The target was a bacterial DUF4159 domain-containing protein.

Target sequence: MKYCLLLCFLFFLSQPAVSQVSGEFEIARVKYRGGGDWYNDPSALTNLIGYAKNQIPISIAEKYKDVSIGSSDLHSYPFLFLTGHGNIAINSSEASNLRAYLDNGGFLFIDDDYGIDEHARKMMKQVFPDEDFIEIPFAHPIYTNVYKFENGLPKIHEHDNQSPRGYGLFRNGRLVVFYAYESNLGDGWADPEIHNNPASVRQQALRMGTNILVYALTTL

Starting nanobody, numbered sequentially along the chain: QVQLVESGGGLVQAGGSLRLSCAASGYNIDDYLNGWFRQAPGKEREGVAAMLLSGDRALYADSVKGRFTISRDKGKNTVYLQMDSLKPEDTATYYCAAGEGGVGYANWDHWGQGTQVTVSS

The two are predicted to dock like this:
């Protein structure tokens, strides 16, 4: 009893305070190496945050941050947004850091801005060699928690006549990575003049993005 | 016909508690998003709490997180907002709402008439 109380007391004293400013979560865009365009569509995440906060009571900071995969700061963000068209390179230290982040309550959303598929799958095999992406069934809460997407991901921007598919990676029964294949959600979030998407298409993208944010922040 | 009726508002001292009720008729609350919104004079209406379609998870505005709790009673077809540690800035008209997540810009289809909450210092 005395040792248990002393251990609990010392444990409480040695733990850093959980740093959550005003109860708002900060979300981050992933900076990665390898030459791909992680910086693509700079208005996209800002517009998504603004839309979600206007539609539902969600506690997210108005401004997102950029974070490198290898940074200790990665662990400060409950939601990571990764986008682009091209190559992603990570070393073993970066793979280990991302693995730890995801295993400790983190969430990664991967946006296929057309051409990222091979590179995203390669990166995630470096992070989780024994896990495969599986298609998420349409009944999954990520498609139904705020807005109902009975047929899964919307097709926002057509490139090659491929159907959009939502893939997931699971760790200990928790969905830790959601990969929106051939949906181009980020294009739909960007300022209207960038891609000239119809208002209805933009709304579907923003609604799907809201579902993803809500899923990530309510399953931590 | 869908109807939402709020009750439980009133005057309360800072630090006190109130429980708001939203009695729903004409639909089953399990089939809809259920939410609470508030509007102070001269301000835009803001979301306070929402219960997800699954009914087992909730979202809260930063200003009320940890103090307010949304819940529901399926048998009474009623949604609640428990408000603890009330502050003068919580003074507003509170509205319950229900939504299907339909097409268009608005996702909250049905609204109550509102109940006044006043928190005195």
């Amino acid at each position: 009893m005395k040792y248990c109380l002393l251990l609990c007391f010392l444990f409480f004293l040695s733990q850093p305070a959980v740093s959550q400013v005003s109860g708002e979560f900060e979300i981050a865009r992933v900076k990665y190496r390898g030459g791909g365009d992680w910086y693509n569509d700079p208005s996209a995440l800002t517009n998504l945050i603004g839309y979600a906060k206007n539609q539902i009571p969600i506690s997210i900071a108005e401004k997102y941050k950029d974070v490198s995969i290898g940074s200790s700061d990665l662990h400060s963000y409950p939601f990571l947004f990764l986008t682009g068209h091209g190559n992603i390179a990570i070393n073993s230290s970066e793979a280990s850091n991302l693995r730890a982040y995801l295993d400790n309550g983190g969430f990664l959303f991967i946006d296929d801005d057309y051409g990222i598929d091979e590179h995203a799958r390669k990166m995630m095999k470096q992070v989780f060699p024994d896990e495969d992406f599986i298609e998420i069934p349409f009944a999954h809460p990520i498609y139904t928690n705020v807005y109902k997407f009975e047929n899964g991901l919307p097709k926002i921007h057509e490139h090659d006549n491929q159907s959009p598919r939502g893939y997931g990676l699971f760790r200990n029964g928790r969905l830790v990575v959601f990969y929106a294949y051939e949906s181009n959600l980020g294009d739909g979030w960007a300022d209207p003049e960038i891609h000239n998407n119809p208002a209805s298409v933009r709304q579907q993208a923003l609604r799907m993005g809201t579902n993803i944010l809500v899923y990530a922040l309510t399953t931590l | 016909q869908v109807q939402l009726v709020e009750s439980g508002g009133g005057l309360v001292q800072a630090g006190g508690s109130l429980r708001l009720s939203c009695a729903a008729s004409g639909y089953n609350i399990d089939d809809y998003l259920n939410g609470w919104f508030r509007q102070a004079p001269g301000k835009e209406r803001e979301g306070v709490a929402a219960m997800l379609l699954s009914g087992d998870r909730a979202l809260y505005a930063d200003s009320v997180k940890g103090r307010f709790t949304i819940s529901r009673d399926k048998g009474k077809n009623t949604v609640y907002l428990q408000m603890d540690s009330l502050k003068p800035e919580d003074t507003a008209t509170y509205y319950c709402a229900a939504g299907e997540g339909g097409v268009g810009y608005a996702n909250w289809d049905h609204w109550g008439q509102g109940t006044q909450v006043t928190v005195s210092s």

All structures and outcomes here were computed, and none was measured.

## Variant 1: R57->N, Y105->N

Binder R57, in CDR2, lay against target T218 and hydrogen-bonded to its backbone, while Y105, in CDR3, grazed target R207. The predicted consequence of the edits was better binding, and this variant became the reference.

N57 kept the packing but lost the hydrogen bond. The N105 backbone bonded to R207, and binder S54 settled against target P141. These gains may have outweighed the loss, though neither edit was isolated.

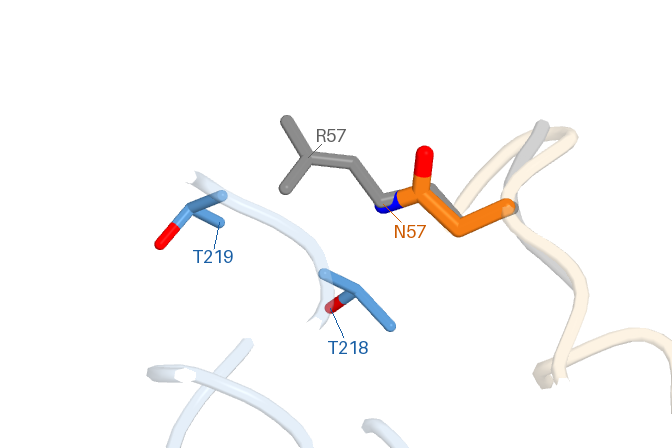
R57->N near target T218 and T219, with the old side chain gray, the new one orange and target residues blue. These views use one predicted model apiece and draw its polar contacts as dashes; the text counts only contacts that most of the models share.

## Variant 2: G104->A

Binder G104, in CDR3, only brushed target Q203 and R207. The computed verdict was an improved binder, and the edit was carried forward.

A104 itself still made little contact, but the backbone of neighbouring V103 gained hydrogen bonds to Q203 and R207, while binder L59 left target T218. Alanine is less flexible than glycine and probably steadied the loop against this target helix.

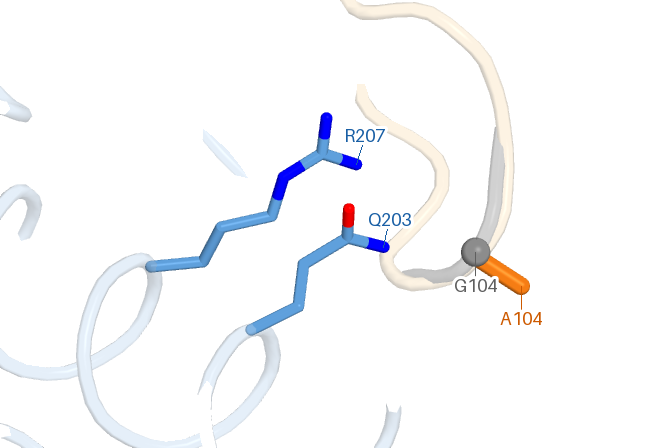
G104->A near target Q203 and R207, with the old binder laid onto the new pose.

## Variant 3: N105->Y, A106->E

In CDR3, the N105 backbone bonded to target R207, which A106 scarcely reached. The edits weakened predicted binding and were dropped.

Y105 kept the backbone bond and leaned on target Q203, and E106 stayed peripheral. Binder N107, however, lost its bond to the backbone of target Q55, suggesting an unfavorable shift in the loop.

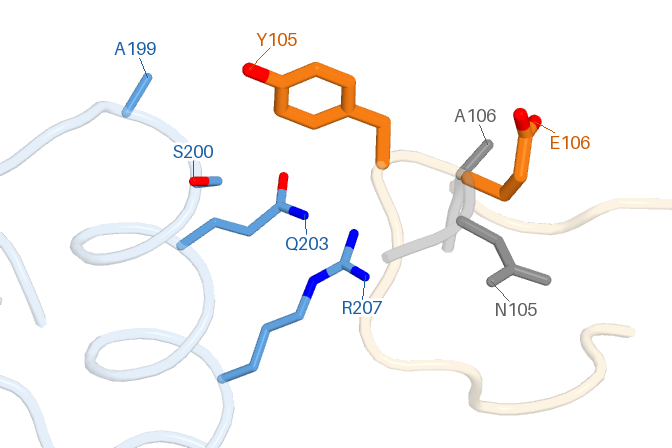
N105->Y and A106->E near target A199, S200, Q203 and R207.

## Variant 4: L33->A, A106->E

Binder L33, in CDR1, lightly touched target N145 and V146, as A106 did target R207. Modelled binding worsened greatly, and the reference stood.

The binder could not be placed reliably. Since E106 had allowed a defined pose in variant 3, suspicion fell on shortening L33, which may have supported the neighbouring loops.

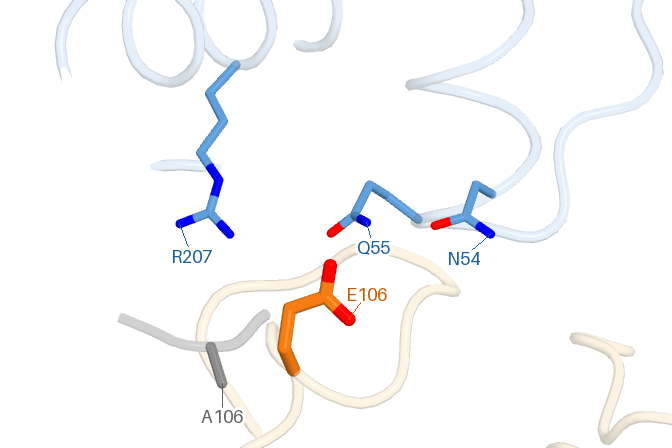
A106->E near target N54, Q55 and R207, with the variant laid onto the reference pose.

## Variant 5: L52->K, L53->F

In CDR2, L52 rested on target N145 and V214. L53 contacted target N145, V146 and K148 and shared a backbone hydrogen bond with N145. The predicted verdict was a severely impaired binder, so neither edit was kept.

No dependable pose emerged. Burying a lysine charge beside hydrophobic V214 was a plausible cause, though the bulkier phenylalanine could also have interfered.

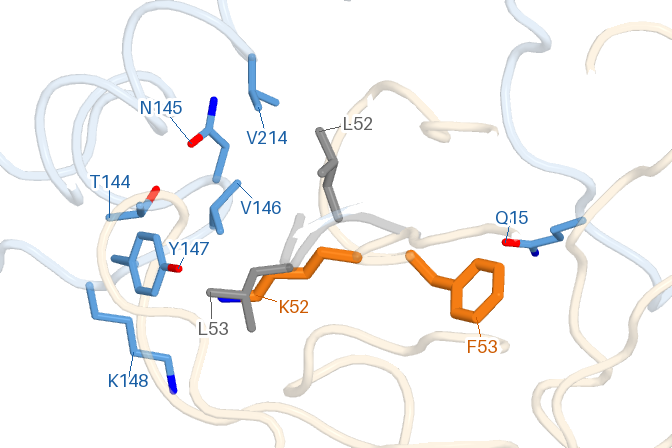
L52->K and L53->F near target N145, V146, K148 and V214, overlaid on the reference pose.

## Variant 6: L59->F, G102->S

Binder L59, in CDR2, nestled against target I56, P57 and V214, and the backbone of G102, in CDR3, bonded to target R207. The edits rendered predicted binding far weaker and were discarded.

The binding mode was left uncertain. An aromatic ring might have crowded the hydrophobic patch, or serine might have disfavored a turn that glycine allowed.

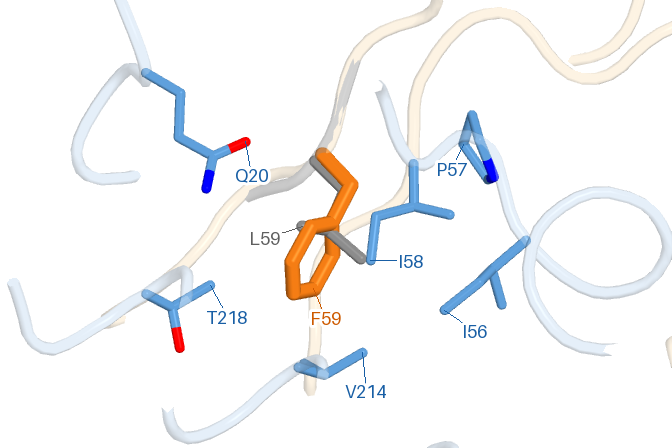
L59->F near target I56, P57, V214 and T218, overlaid on the reference pose.

## Variant 7: N57->R, N107->S

Binder N57 lay against target T218. N107, in CDR3, touched target Y147 and hydrogen-bonded to the backbone and side chain of target Q55. With these edits computed binding improved, giving a new reference.

The restored R57 regained its bond to the T218 backbone, and binder L59 again reached T218. S107 stayed against Y147 and hydrogen-bonded to target Q55, Y147 and R207. Its compact hydroxyl side chain seemed to suit this polar junction, although the credit could not be divided between the edits.

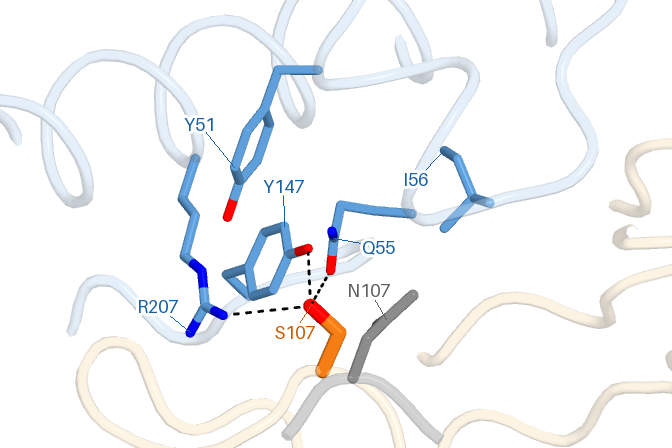
N107->S among target Y51, Q55, I56, Y147 and R207.

## Variant 8: L59->Y, G101->R

Binder L59 sat against target I56, P57, V214 and T218, while G101, in CDR3, paired backbone to backbone with target K148. The modelled verdict was a much poorer binder, leaving the reference unchanged.

There was no trustworthy pose to inspect. Tyrosine may have fitted the leucine site badly, and arginine may have distorted the loop or been repelled by K148.

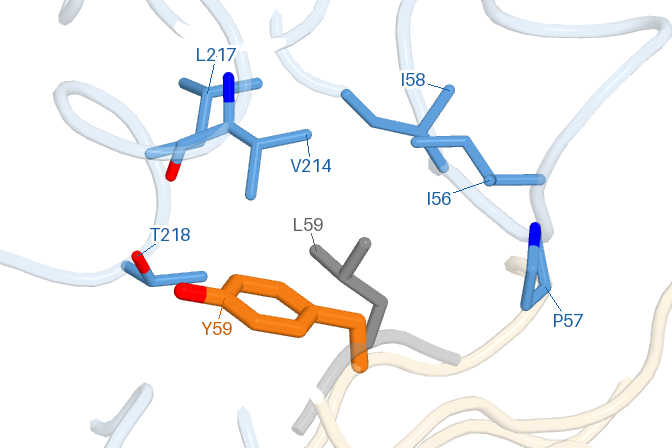
L59->Y near target I56, P57, V214 and T218, overlaid on the reference pose.

## Variant 9: A106->E

Binder A106 made only glancing contact with target R207. The edit left predicted binding about the same and was not adopted.

E106 remained marginal, forming no salt bridge despite the opposite charges. Although the reference had since changed, this tolerance suggested that the partner edits drove the losses in variants 3 and 4.

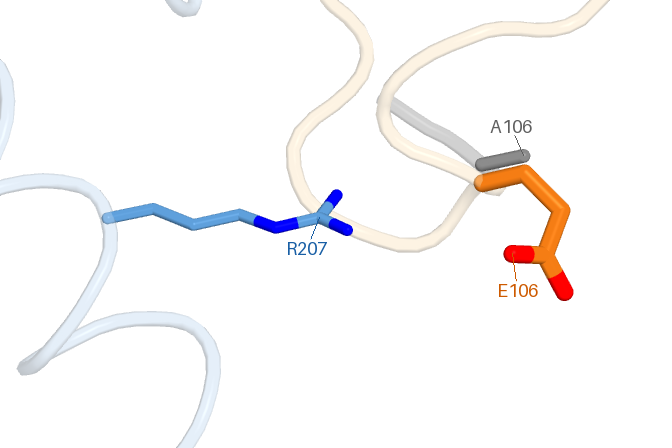
A106->E beside target R207.

## Variant 10: L33->G, W108->Y

Binder L33 now packed against target V146, and W108, in CDR3, hydrogen-bonded to the backbone of target Q55. The edits made expected binding much weaker, and both were set aside.

The complex had no reliable arrangement. As in variant 4, stripping back L33 may have removed hydrophobic support, but tyrosine might also have failed to reproduce the tryptophan's hydrogen bond.

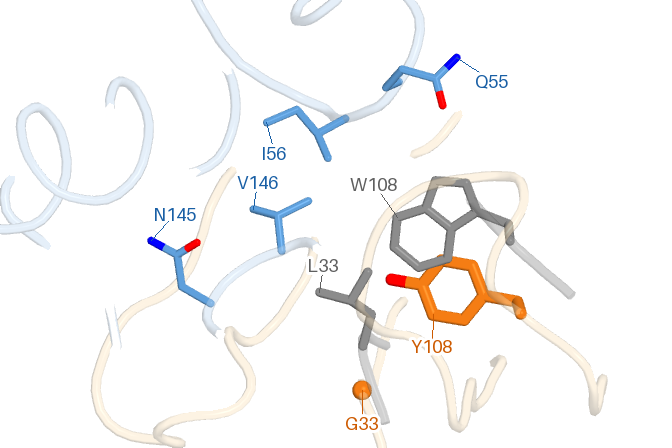
L33->G and W108->Y near target Q55, I56, N145 and V146.

## Variant 11: D30->G

Binder D30, in CDR1, had no consistent contact with the target. Predicted binding held roughly level, and the reference kept its aspartate.

G30 was equally uninvolved, which probably explained the tolerance. Elsewhere, at little apparent cost, binder L59 and K65 lost packing against target I56 and S59 respectively, and binder D62 approached the like-charged target E24.

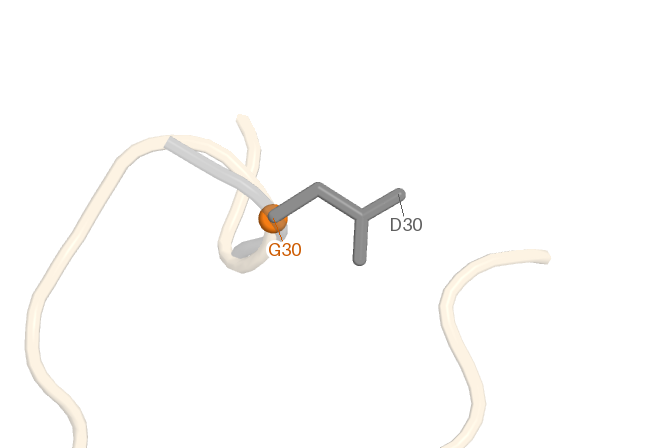
D30->G, with no target residue close enough to be drawn.

## Variant 12: L52->S, L59->V

Binder L52 and L59 both lay on target V214 and T218, with L59 also covering target I56 and P57. The computed verdict was a greatly weakened binder, so the leucines stayed.

No convincing placement was found. Both replacements were shorter, and serine was polar, so they probably left this largely hydrophobic surface poorly covered.

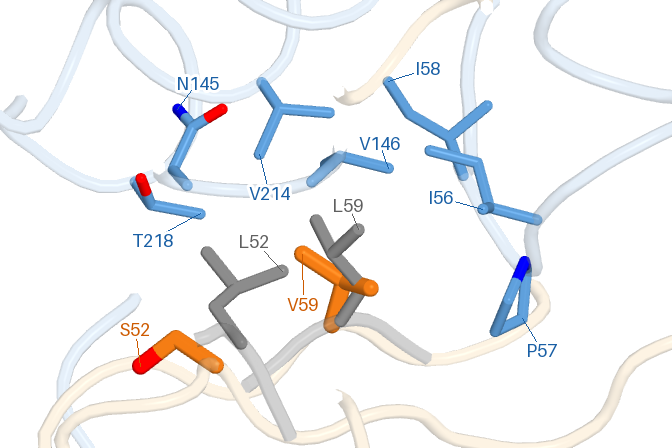
L52->S and L59->V near target I56, P57, V214 and T218, overlaid on the reference pose.

## Variant 13: A50->M, A106->Y

Binder A50, in CDR2, abutted target P57, and A106 skimmed target R207. The edits rendered the binder far less effective in the predictions and were not retained.

M50 reached target I56 as well as P57, Y106 grazed target Q55 and R207, and binder R57 picked up target T219. However, binder L53 left target V146, and binder V103 and S107 lost hydrogen bonds to target Q203 and Q55 respectively. Extra bulk at either site may have levered the binder out of position.

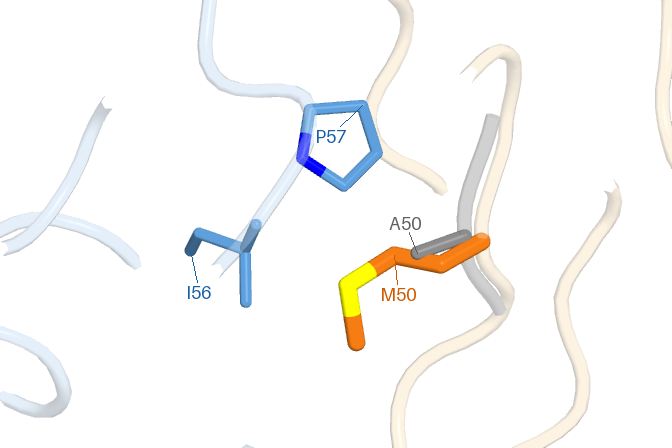
A50->M beside target I56 and P57.

## Variant 14: L59->F

Binder L59 bridged target loop residues I56 and P57 and helix residues V214 and T218. With this edit alone, predicted binding fell sharply, and the reference was retained.

The pose could not be established with confidence. Together with the tyrosine and valine variants, this suggested a site matched to leucine's size and shape. The edit could also have accounted for variant 6 without any contribution from G102->S.

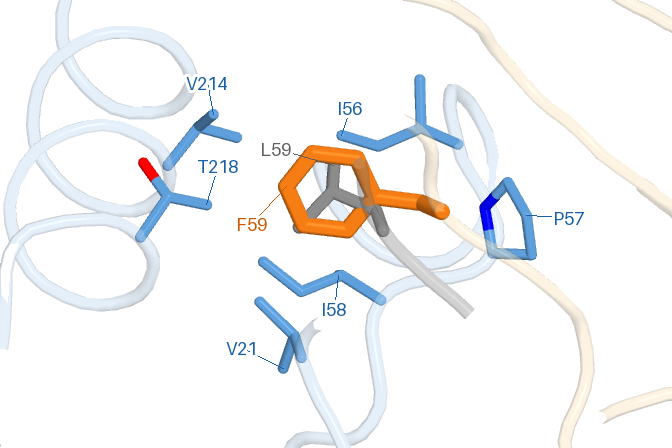
L59->F among target V21, I56, P57, I58, V214 and T218.

## Final design

The best design was variant 7, with far better predicted binding than the start and a confidently modelled interface. It carried G104->A, Y105->N and N107->S, with position 57 back at arginine.

Final sequence: QVQLVESGGGLVQAGGSLRLSCAASGYNIDDYLNGWFRQAPGKEREGVAAMLLSGDRALYADSVKGRFTISRDKGKNTVYLQMDSLKPEDTATYYCAAGEGGVANASWDHWGQGTQVTVSS

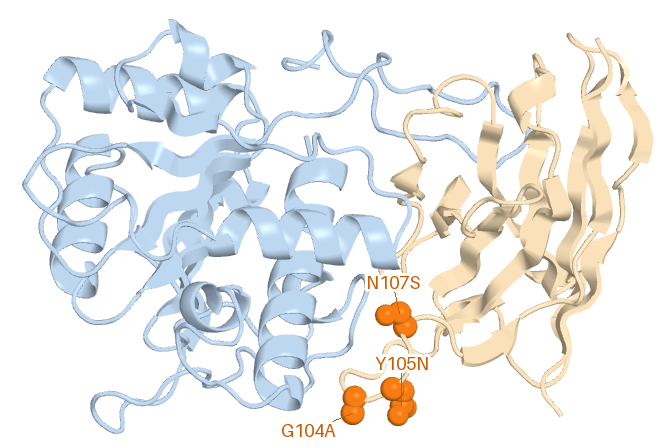
The final complex, with the target pale blue, the binder pale orange and side chains that differ from the start as orange spheres.

## What the predictions favored

The predictions favored a closely fitted aliphatic core on the binder: L52 and L59 over target V214 and T218, small A50 against target P57, and L33 and L53 beside target V146. The evidence was clearest for L59, since the others were edited only in pairs. Around this core, binder R57 and W108 bonded to the target backbone, and framework residues Y60, D62 and K65 added hydrogen bonds whose importance went untested.

In CDR3, the favored side chains were compact: alanine at 104, asparagine at 105 and serine at 107. With them, the loop backbone bonded to target K148, Q203 and R207, and S107 engaged target Q55, Y147 and R207.

Glycine at binder position 30 and glutamate at 106 brought no predicted gain. The changes to avoid, judged mostly from paired edits, were aromatic rings at 59, shortening the core leucines, a charge at 52 and added bulk at 50 and 106 together.